A protein surface that mixes exposed aromatic side chains with charged and polar groups poses a chemical problem. A binder has to cover the greasy parts, while giving any polar group it buries a partner to replace the water it loses. Here that surface belongs to a bacterial flavodoxin domain-containing protein, and the binder is a helical miniprotein of 79 residues.

Target sequence: MKTDVVYYSATGNTRKIANAIAEVAGCAARQAQQDPPAIDADLIFVGGAVYATSDHNLHPSIRIFADRLKASGYRGRIALFATGFKRGDAIGLLRQAFRERGFGVEEESFFCKGQLFLFMKGHPNKADIEEAAAFAAKIIAS

Starting binder: NLLNEKELDKFADAVSANSKLVARYTTGGDLKARDEFVARVVKAIPISPEKKKILRKYVYQLLKEMRKIQLGHMRAANQ

Folding the sequences together gives this model.
Amino acid sequence: MKTDVVYYSATGNTRKIANAIAEVAGCAARQAQQDPPAIDADLIFVGGAVYATSDHNLHPSIRIFADRLKASGYRGRIALFATGFKRGDAIGLLRQAFRERGFGVEEESFFCKGQLFLFMKGHPNKADIEEAAAFAAKIIAS
Amino acid sequence: NLLNEKELDKFADAVSANSKLVARYTTGGDLKARDEFVARVVKAIPISPEKKKILRKYVYQLLKEMRKIQLGHMRAANQ
């Protein structure tokens, strides 16, 4: 089984989580790009950070990645992860973006708090990283 | 640590509940939406008046950070 990890991170919070997941998956996490190479994977972890429920909070490189993935004919699994202030905000935007393009998205997802300015200070922490690794292992084994 | 765990949950809920005001400021620079958002978030947290003064300052600075991120997203989308 070939696994990929793709993310966007403005503040580095989601990158920390993406790296933890990629270590379990045996790959290198890569940030979404406007013009990414074709994906040859059976499972893709996709992550982002959202701090408010706004249509504009999801970085456009994630939407562009989803469009390219649809154009490639990808039929594999999608698993979501996010950092932010509230789980529903971040995971909801990601889920909508992939489901509206016809992808099957794993019901289980990972979320942890991510520090922005002085709020949620210290997150992601060591426990968050360990939980992300456990999430990755669970999805891979399922 | 200005807010405890329960107060941070209320803060996160208040931010989420007022996301349209956030969007008006972070995308369009609407200063009235900014001020209204700060007022609503600070009011929602049951803390002392002294802590509310500090929280108000922190929420204004948080919105500045959110606007930086949102403007970066908008610039990337226009490429």

Every structure and outcome here comes from a prediction model, and nothing is measured at the bench. Each mutant is built from, and compared with, the best binder so far, called the working design.

## Positions 11 and 13

Problem: The binder's Phe11 rests against target Phe85 and Phe119, and its Asp13 forms a salt bridge with Lys86. What happens with arginine in place of Phe11 and glutamate in place of Asp13?

Solution: The mutant is much less likely to bind, by the model, which cannot place it reliably. A charge among aromatic rings is a plausible cause, though the two mutations cannot be separated.

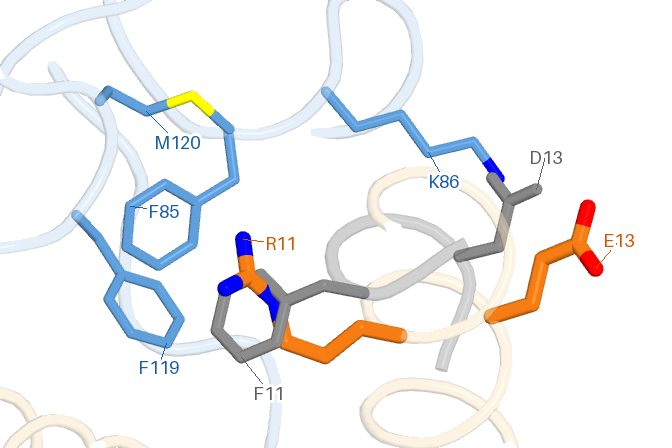
Arginine at 11 and glutamate at 13 near target Phe85, Lys86 and Phe119, with old side chains gray, new ones orange and target residues blue. The close-ups each come from a single predicted structure, whose polar contacts are dashed; the description keeps to bonds found in a majority of the models.

## Position 62

Problem: Binder Leu62 nestles among target Phe85, Leu116 and Phe119. How does valine in place of Leu62 fare?

Solution: The model rates binding as less likely. Valine touches Phe117 and Phe119 but misses Phe85 and Leu116, and binder Ile69 also loses Leu116. With these neighbours, the shorter side chain seems to cover the patch less well.

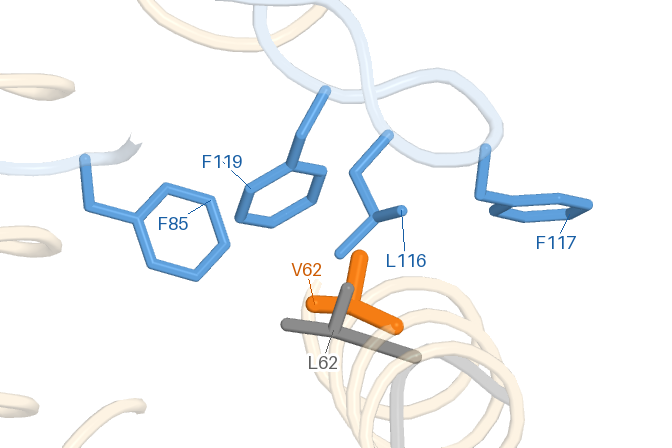
Valine at 62 among target Phe85, Leu116, Phe117 and Phe119.

## Positions 58 and 73

Problem: Binder Tyr58 lies on target Phe117, Leu118 and Phe119. His73 hydrogen-bonds to the backbone of target His56 and Asn57 and touches His59. What about aspartate in place of Tyr58 and tryptophan in place of His73?

Solution: The predicted chance of binding is about unchanged, so the working design stays. Aspartate gives up Leu118. Tryptophan loses the hydrogen bonds but spreads across target Tyr8 and the stretch from Asn57 to Pro60. Gains and losses may cancel.

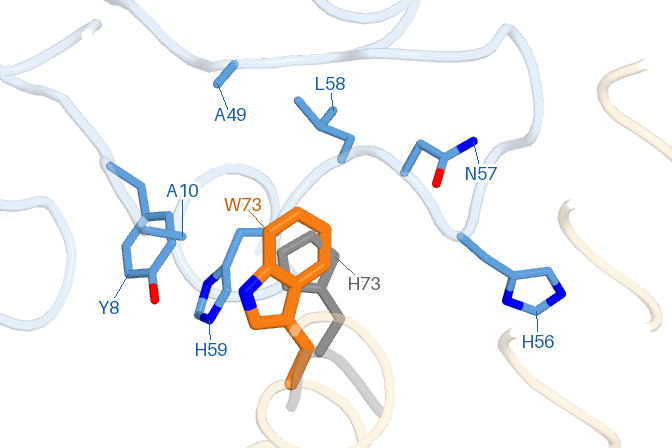
Tryptophan at 73 near target Tyr8, Asn57, Leu58 and His59.

## Positions 16 and 58

Problem: Binder Ser16 hydrogen-bonds to target Asp89, while Tyr58 covers Phe117 to Phe119. What follows from glutamate in place of Ser16 and isoleucine in place of Tyr58?

Solution: Binding becomes far less likely, by the model, and no trustworthy pose emerges. Glutamate could repel Asp89, but isoleucine may share the blame.

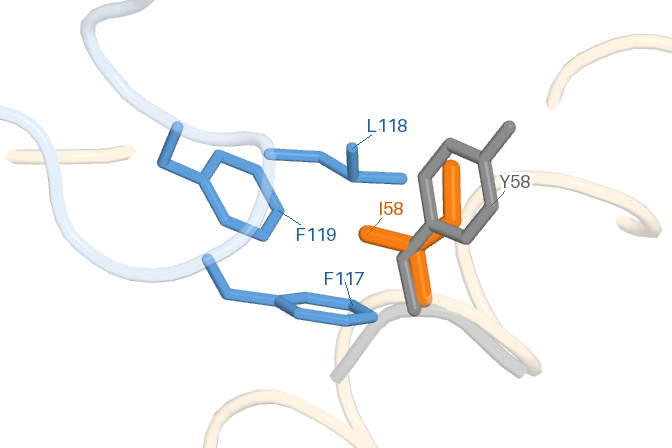
Isoleucine at 58 beside target Phe117, Leu118 and Phe119.

## Position 12

Problem: The methyl group of binder Ala12 touches target Phe85. What does asparagine in place of Ala12 do?

Solution: This mutant is predicted to be less likely to bind, and its placement is uncertain. A larger, polar side chain may sit poorly against the ring.

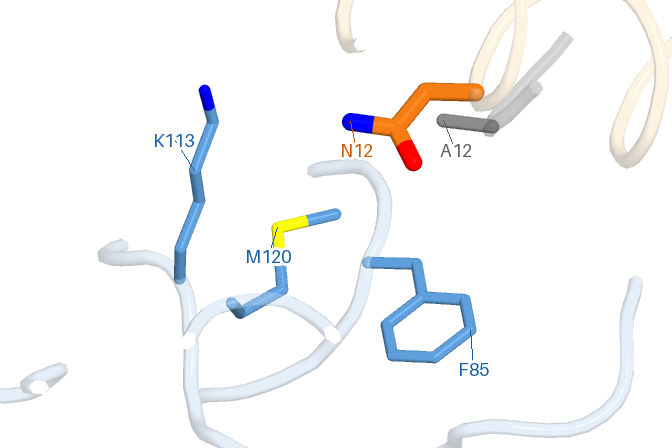
Asparagine at 12 near target Phe85, Lys113 and Met120.

## Positions 58 and 62

Problem: Binder Tyr58 and Leu62 sit a helical turn apart, sharing target Phe119 and together spanning Phe85 and Leu116 to Leu118. What comes of glutamine in place of Tyr58 with valine in place of Leu62?

Solution: The pair is more likely to bind, by the model, and both mutations enter the working design. Glutamine keeps the tyrosine's partners, and valine now reaches Leu116 as well as Phe117 and Phe119. Since valine alone was a setback, glutamine makes the difference in this setting, perhaps because a slimmer neighbour lets valine settle closer.

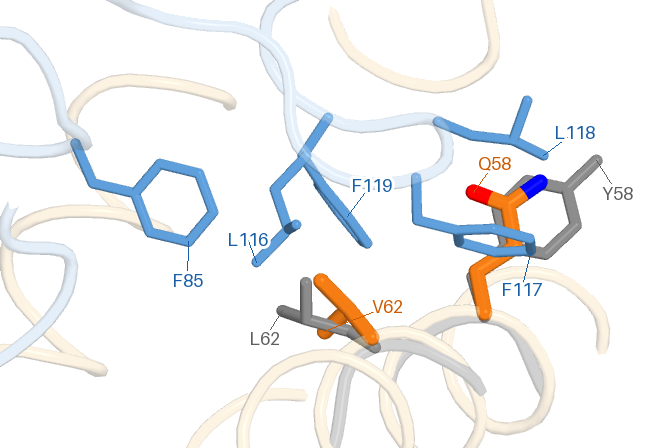
Glutamine at 58 and valine at 62 near target Phe85 and Leu116 to Phe119.

## Positions 15 and 76

Problem: Binder Val15 leans on target Phe85, and Ala76 only grazes Gln34, His59 and Pro60. How do phenylalanine in place of Val15 and glutamate in place of Ala76 fare?

Solution: The model finds binding much less likely and offers no dependable pose. The ring may crowd Phe85, or the new charge may lack a partner.

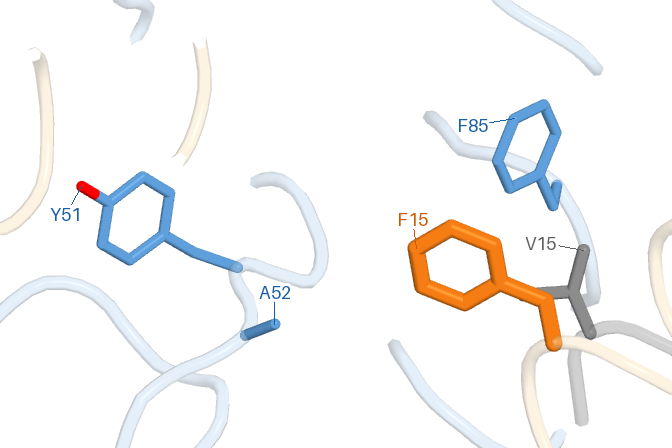
Phenylalanine at 15 near target Tyr51, Ala52 and Phe85.

## Positions 8 and 77

Problem: At opposite ends of the interface, binder Leu8 contacts target Met120 and Ala77 contacts Pro60. What about valine in place of Leu8 and tryptophan in place of Ala77?

Solution: The predicted likelihood of binding falls steeply, and the pose is unreliable. Valine may fall short of Met120, tryptophan may be too bulky beside Pro60, or both.

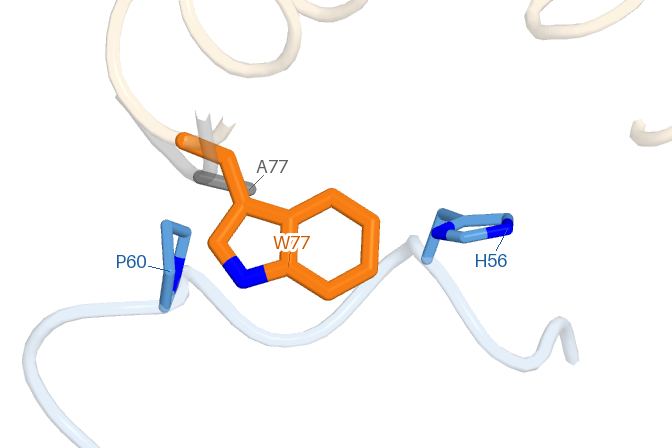
Tryptophan at 77 near target His56 and Pro60, with the mutant laid onto the earlier design's pose.

## Positions 34 and 76

Problem: Binder Arg34 makes no lasting contact with the target, and Ala76 just brushes target Gln34, His59 and Pro60. What happens with alanine in place of Arg34 and phenylalanine in place of Ala76?

Solution: By the model, this mutant is more likely to bind, and both mutations carry forward. Phenylalanine packs against target Gln34, His59, Pro60, Ser61 and Ile64. Its backbone hydrogen-bonds to Gln34, which also gains a bond from binder Gln79. Ala34 stays out of the interface, so the ring is the likelier cause, though it is not tested alone.

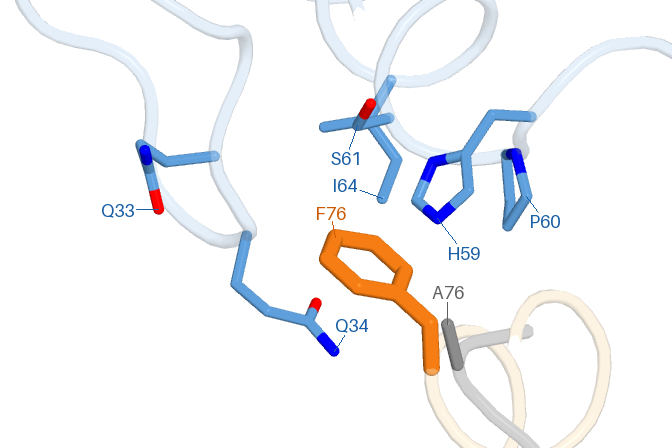
Phenylalanine at 76 among target Gln34, His59, Pro60, Ser61 and Ile64.

## Positions 12 and 58

Problem: Binder Ala12 touches target Phe85, and Gln58 runs along Phe117 to Phe119. What is the effect of leucine in place of Ala12 and asparagine in place of Gln58?

Solution: Binding is less likely, according to the model. Leucine adds contacts with target Lys86, Lys113 and Met120, while the shorter asparagine loses Leu118. Either crowding or lost reach could be responsible, and extra contacts evidently do not guarantee a gain.

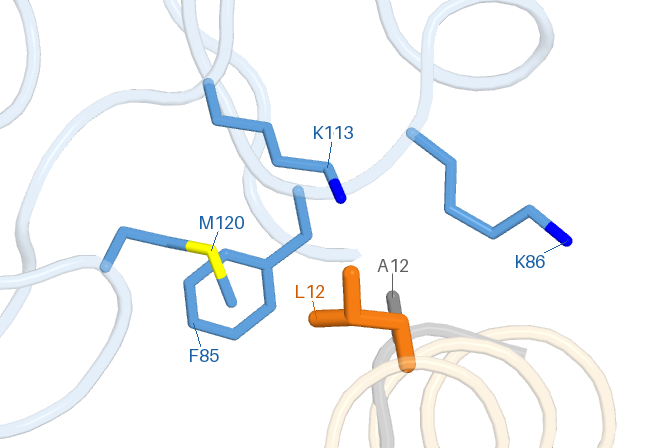
Leucine at 12 among target Phe85, Lys86, Lys113 and Met120.

## Positions 27 and 76

Problem: Binder Thr27 skims target His56, while Phe76 lies between Gln34 and the region from His59 to Ile64. What about asparagine in place of Thr27 and histidine in place of Phe76?

Solution: The model judges this pair less likely to bind. Asparagine only brushes target Ser54 and His56. Histidine makes faint contact with Gln33 and His59, and binder Gln79 loses its bond to Gln34. The smaller, more polar ring probably fills the space poorly, although asparagine may contribute.

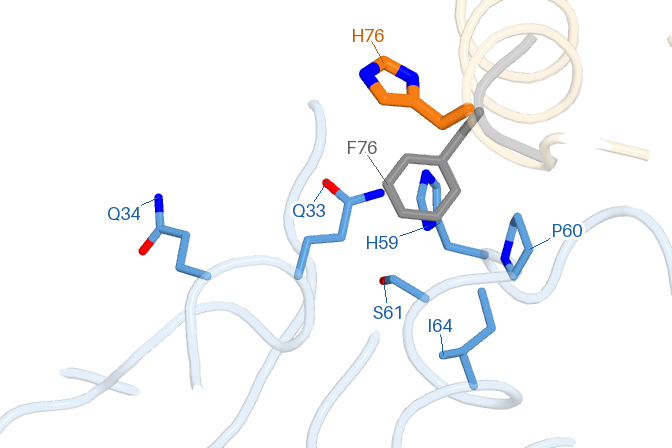
Histidine at 76 near target Gln33, Gln34, His59 and Pro60.

## Position 26

Problem: Binder Thr26 has no consistent partner on the target. What does glutamate in place of Thr26 do?

Solution: It makes binding more likely, by the model, and joins the working design. Glutamate hydrogen-bonds to target His56 and Asn57, and neighbouring binder Thr27 now packs against His56. The longer side chain apparently brings acceptor oxygens within reach of the target's donors.

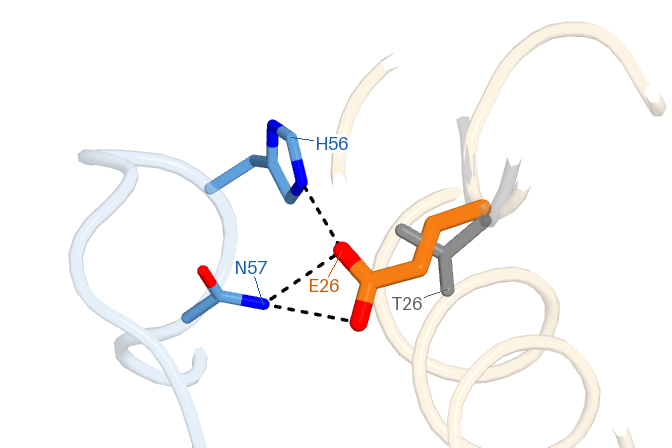
Glutamate at 26 beside target His56 and Asn57.

## Position 70

Problem: Binder Gln70 lies against target His56 and hydrogen-bonds to its backbone. How does arginine in place of Gln70 fare?

Solution: The modelled chance of binding drops. Arginine still touches His56 but loses the hydrogen bond, and binder Glu26 and Thr27 both let go of that histidine. The longer, charged side chain seems to upset a shared polar network.

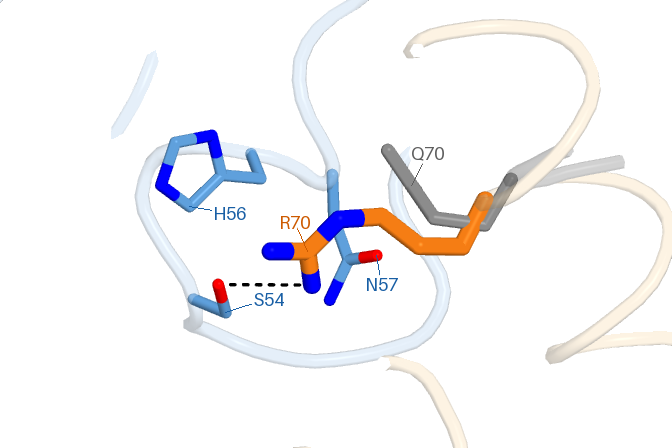
Arginine at 70 near target Ser54, His56 and Asn57.

## Position 59

Problem: Binder Val59 makes only glancing contact with target Phe119. What follows from leucine in place of Val59?

Solution: The mutant is far less likely to bind, by the model. Leucine does pack against Phe119, and binder Met66 gains Leu116, but Ile69 loses Leu116 and Glu26 loses its bond to His56. The added bulk may shift the helices, though the contacts hardly explain so large a drop.

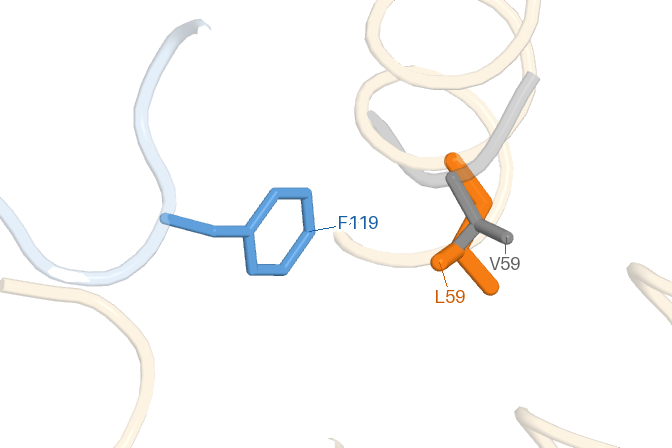
Leucine at 59 beside target Phe119.

## Position 73

Problem: Binder His73 now hydrogen-bonds to the backbone of target His56 and touches His59 and Pro60. What about arginine in place of His73?

Solution: The prediction moves toward less likely binding. Arginine keeps His59 and Pro60 but bonds to Asn57 instead of His56, and binder Met66 replaces Ile69 against Leu116. Tryptophan also lacked the His56 bond in a mutant that held level, so charge or flexibility may be the issue.

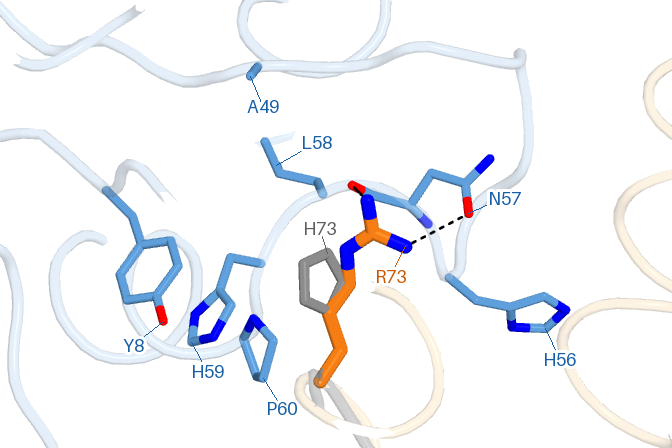
Arginine at 73 near target His56, Asn57, His59 and Pro60.

## Position 11

Problem: Binder Phe11 bridges target Phe85 and Phe119. What happens with alanine in place of Phe11?

Solution: By the model, binding is much less likely. Alanine keeps only Phe119. Binder Val62 picks up Phe85, but Leu55 and Gln58 lose Phe119, and Gln58 also loses Phe117. The ring appears to organize the whole hydrophobic cluster, which fits the earlier result with arginine.

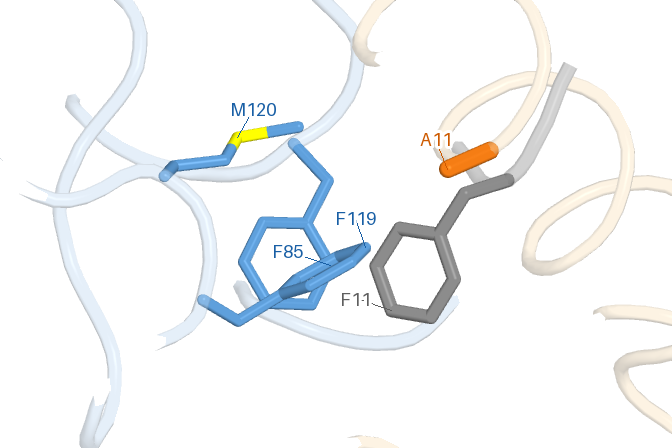
Alanine at 11 near target Phe85, Phe119 and Met120.

## What the target wants

The best design carries Glu26, Ala34, Gln58, Val62 and Phe76. The model places it confidently and finds it far more likely to bind than the starting binder.

Final binder: NLLNEKELDKFADAVSANSKLVARYETGGDLKAADEFVARVVKAIPISPEKKKILRKQVYQVLKEMRKIQLGHMRFANQ

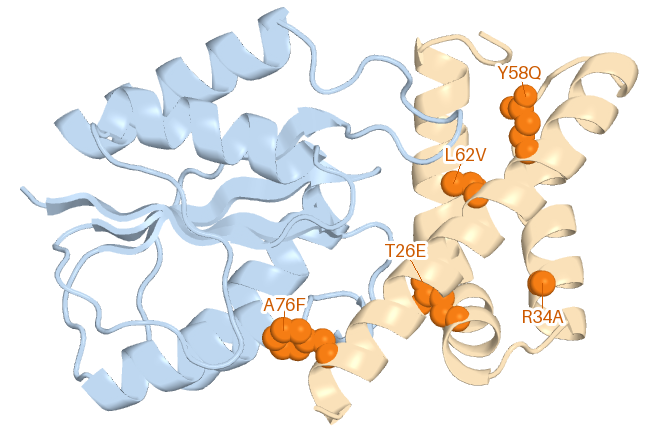
The final complex, with the target pale blue, the binder pale orange and side chains that differ from the start as orange spheres.

The predictions favor a closely fitted hydrophobic cluster over target Phe85 and Leu116 to Met120. On the binder, that means an aromatic ring at 11, alanine at 12, valine at 59 and glutamine at 58 paired with valine at 62, supported by Leu8, Val15, Leu55 and Ile69. At the far end, they favor a large nonpolar ring at 76, against target Gln34, Pro60 and Ile64.

Around target His56 and Asn57, they favor hydrogen-bonding side chains: binder Glu26, Gln70 and His73. The modelled interface also pairs binder Asp9 with Lys113, Asp13 with Lys86, Ser16 with Asp89 and Ser19 with Thr53, though none of these is tested alone.

The predictions argue against removing the ring at 11, enlarging 12 or 59, shortening 62 while Tyr58 remains, and putting arginine at 70 or 73. Added bulk at 15 or 77 and a negative charge at 16 are suspect too, but each appears only alongside another mutation.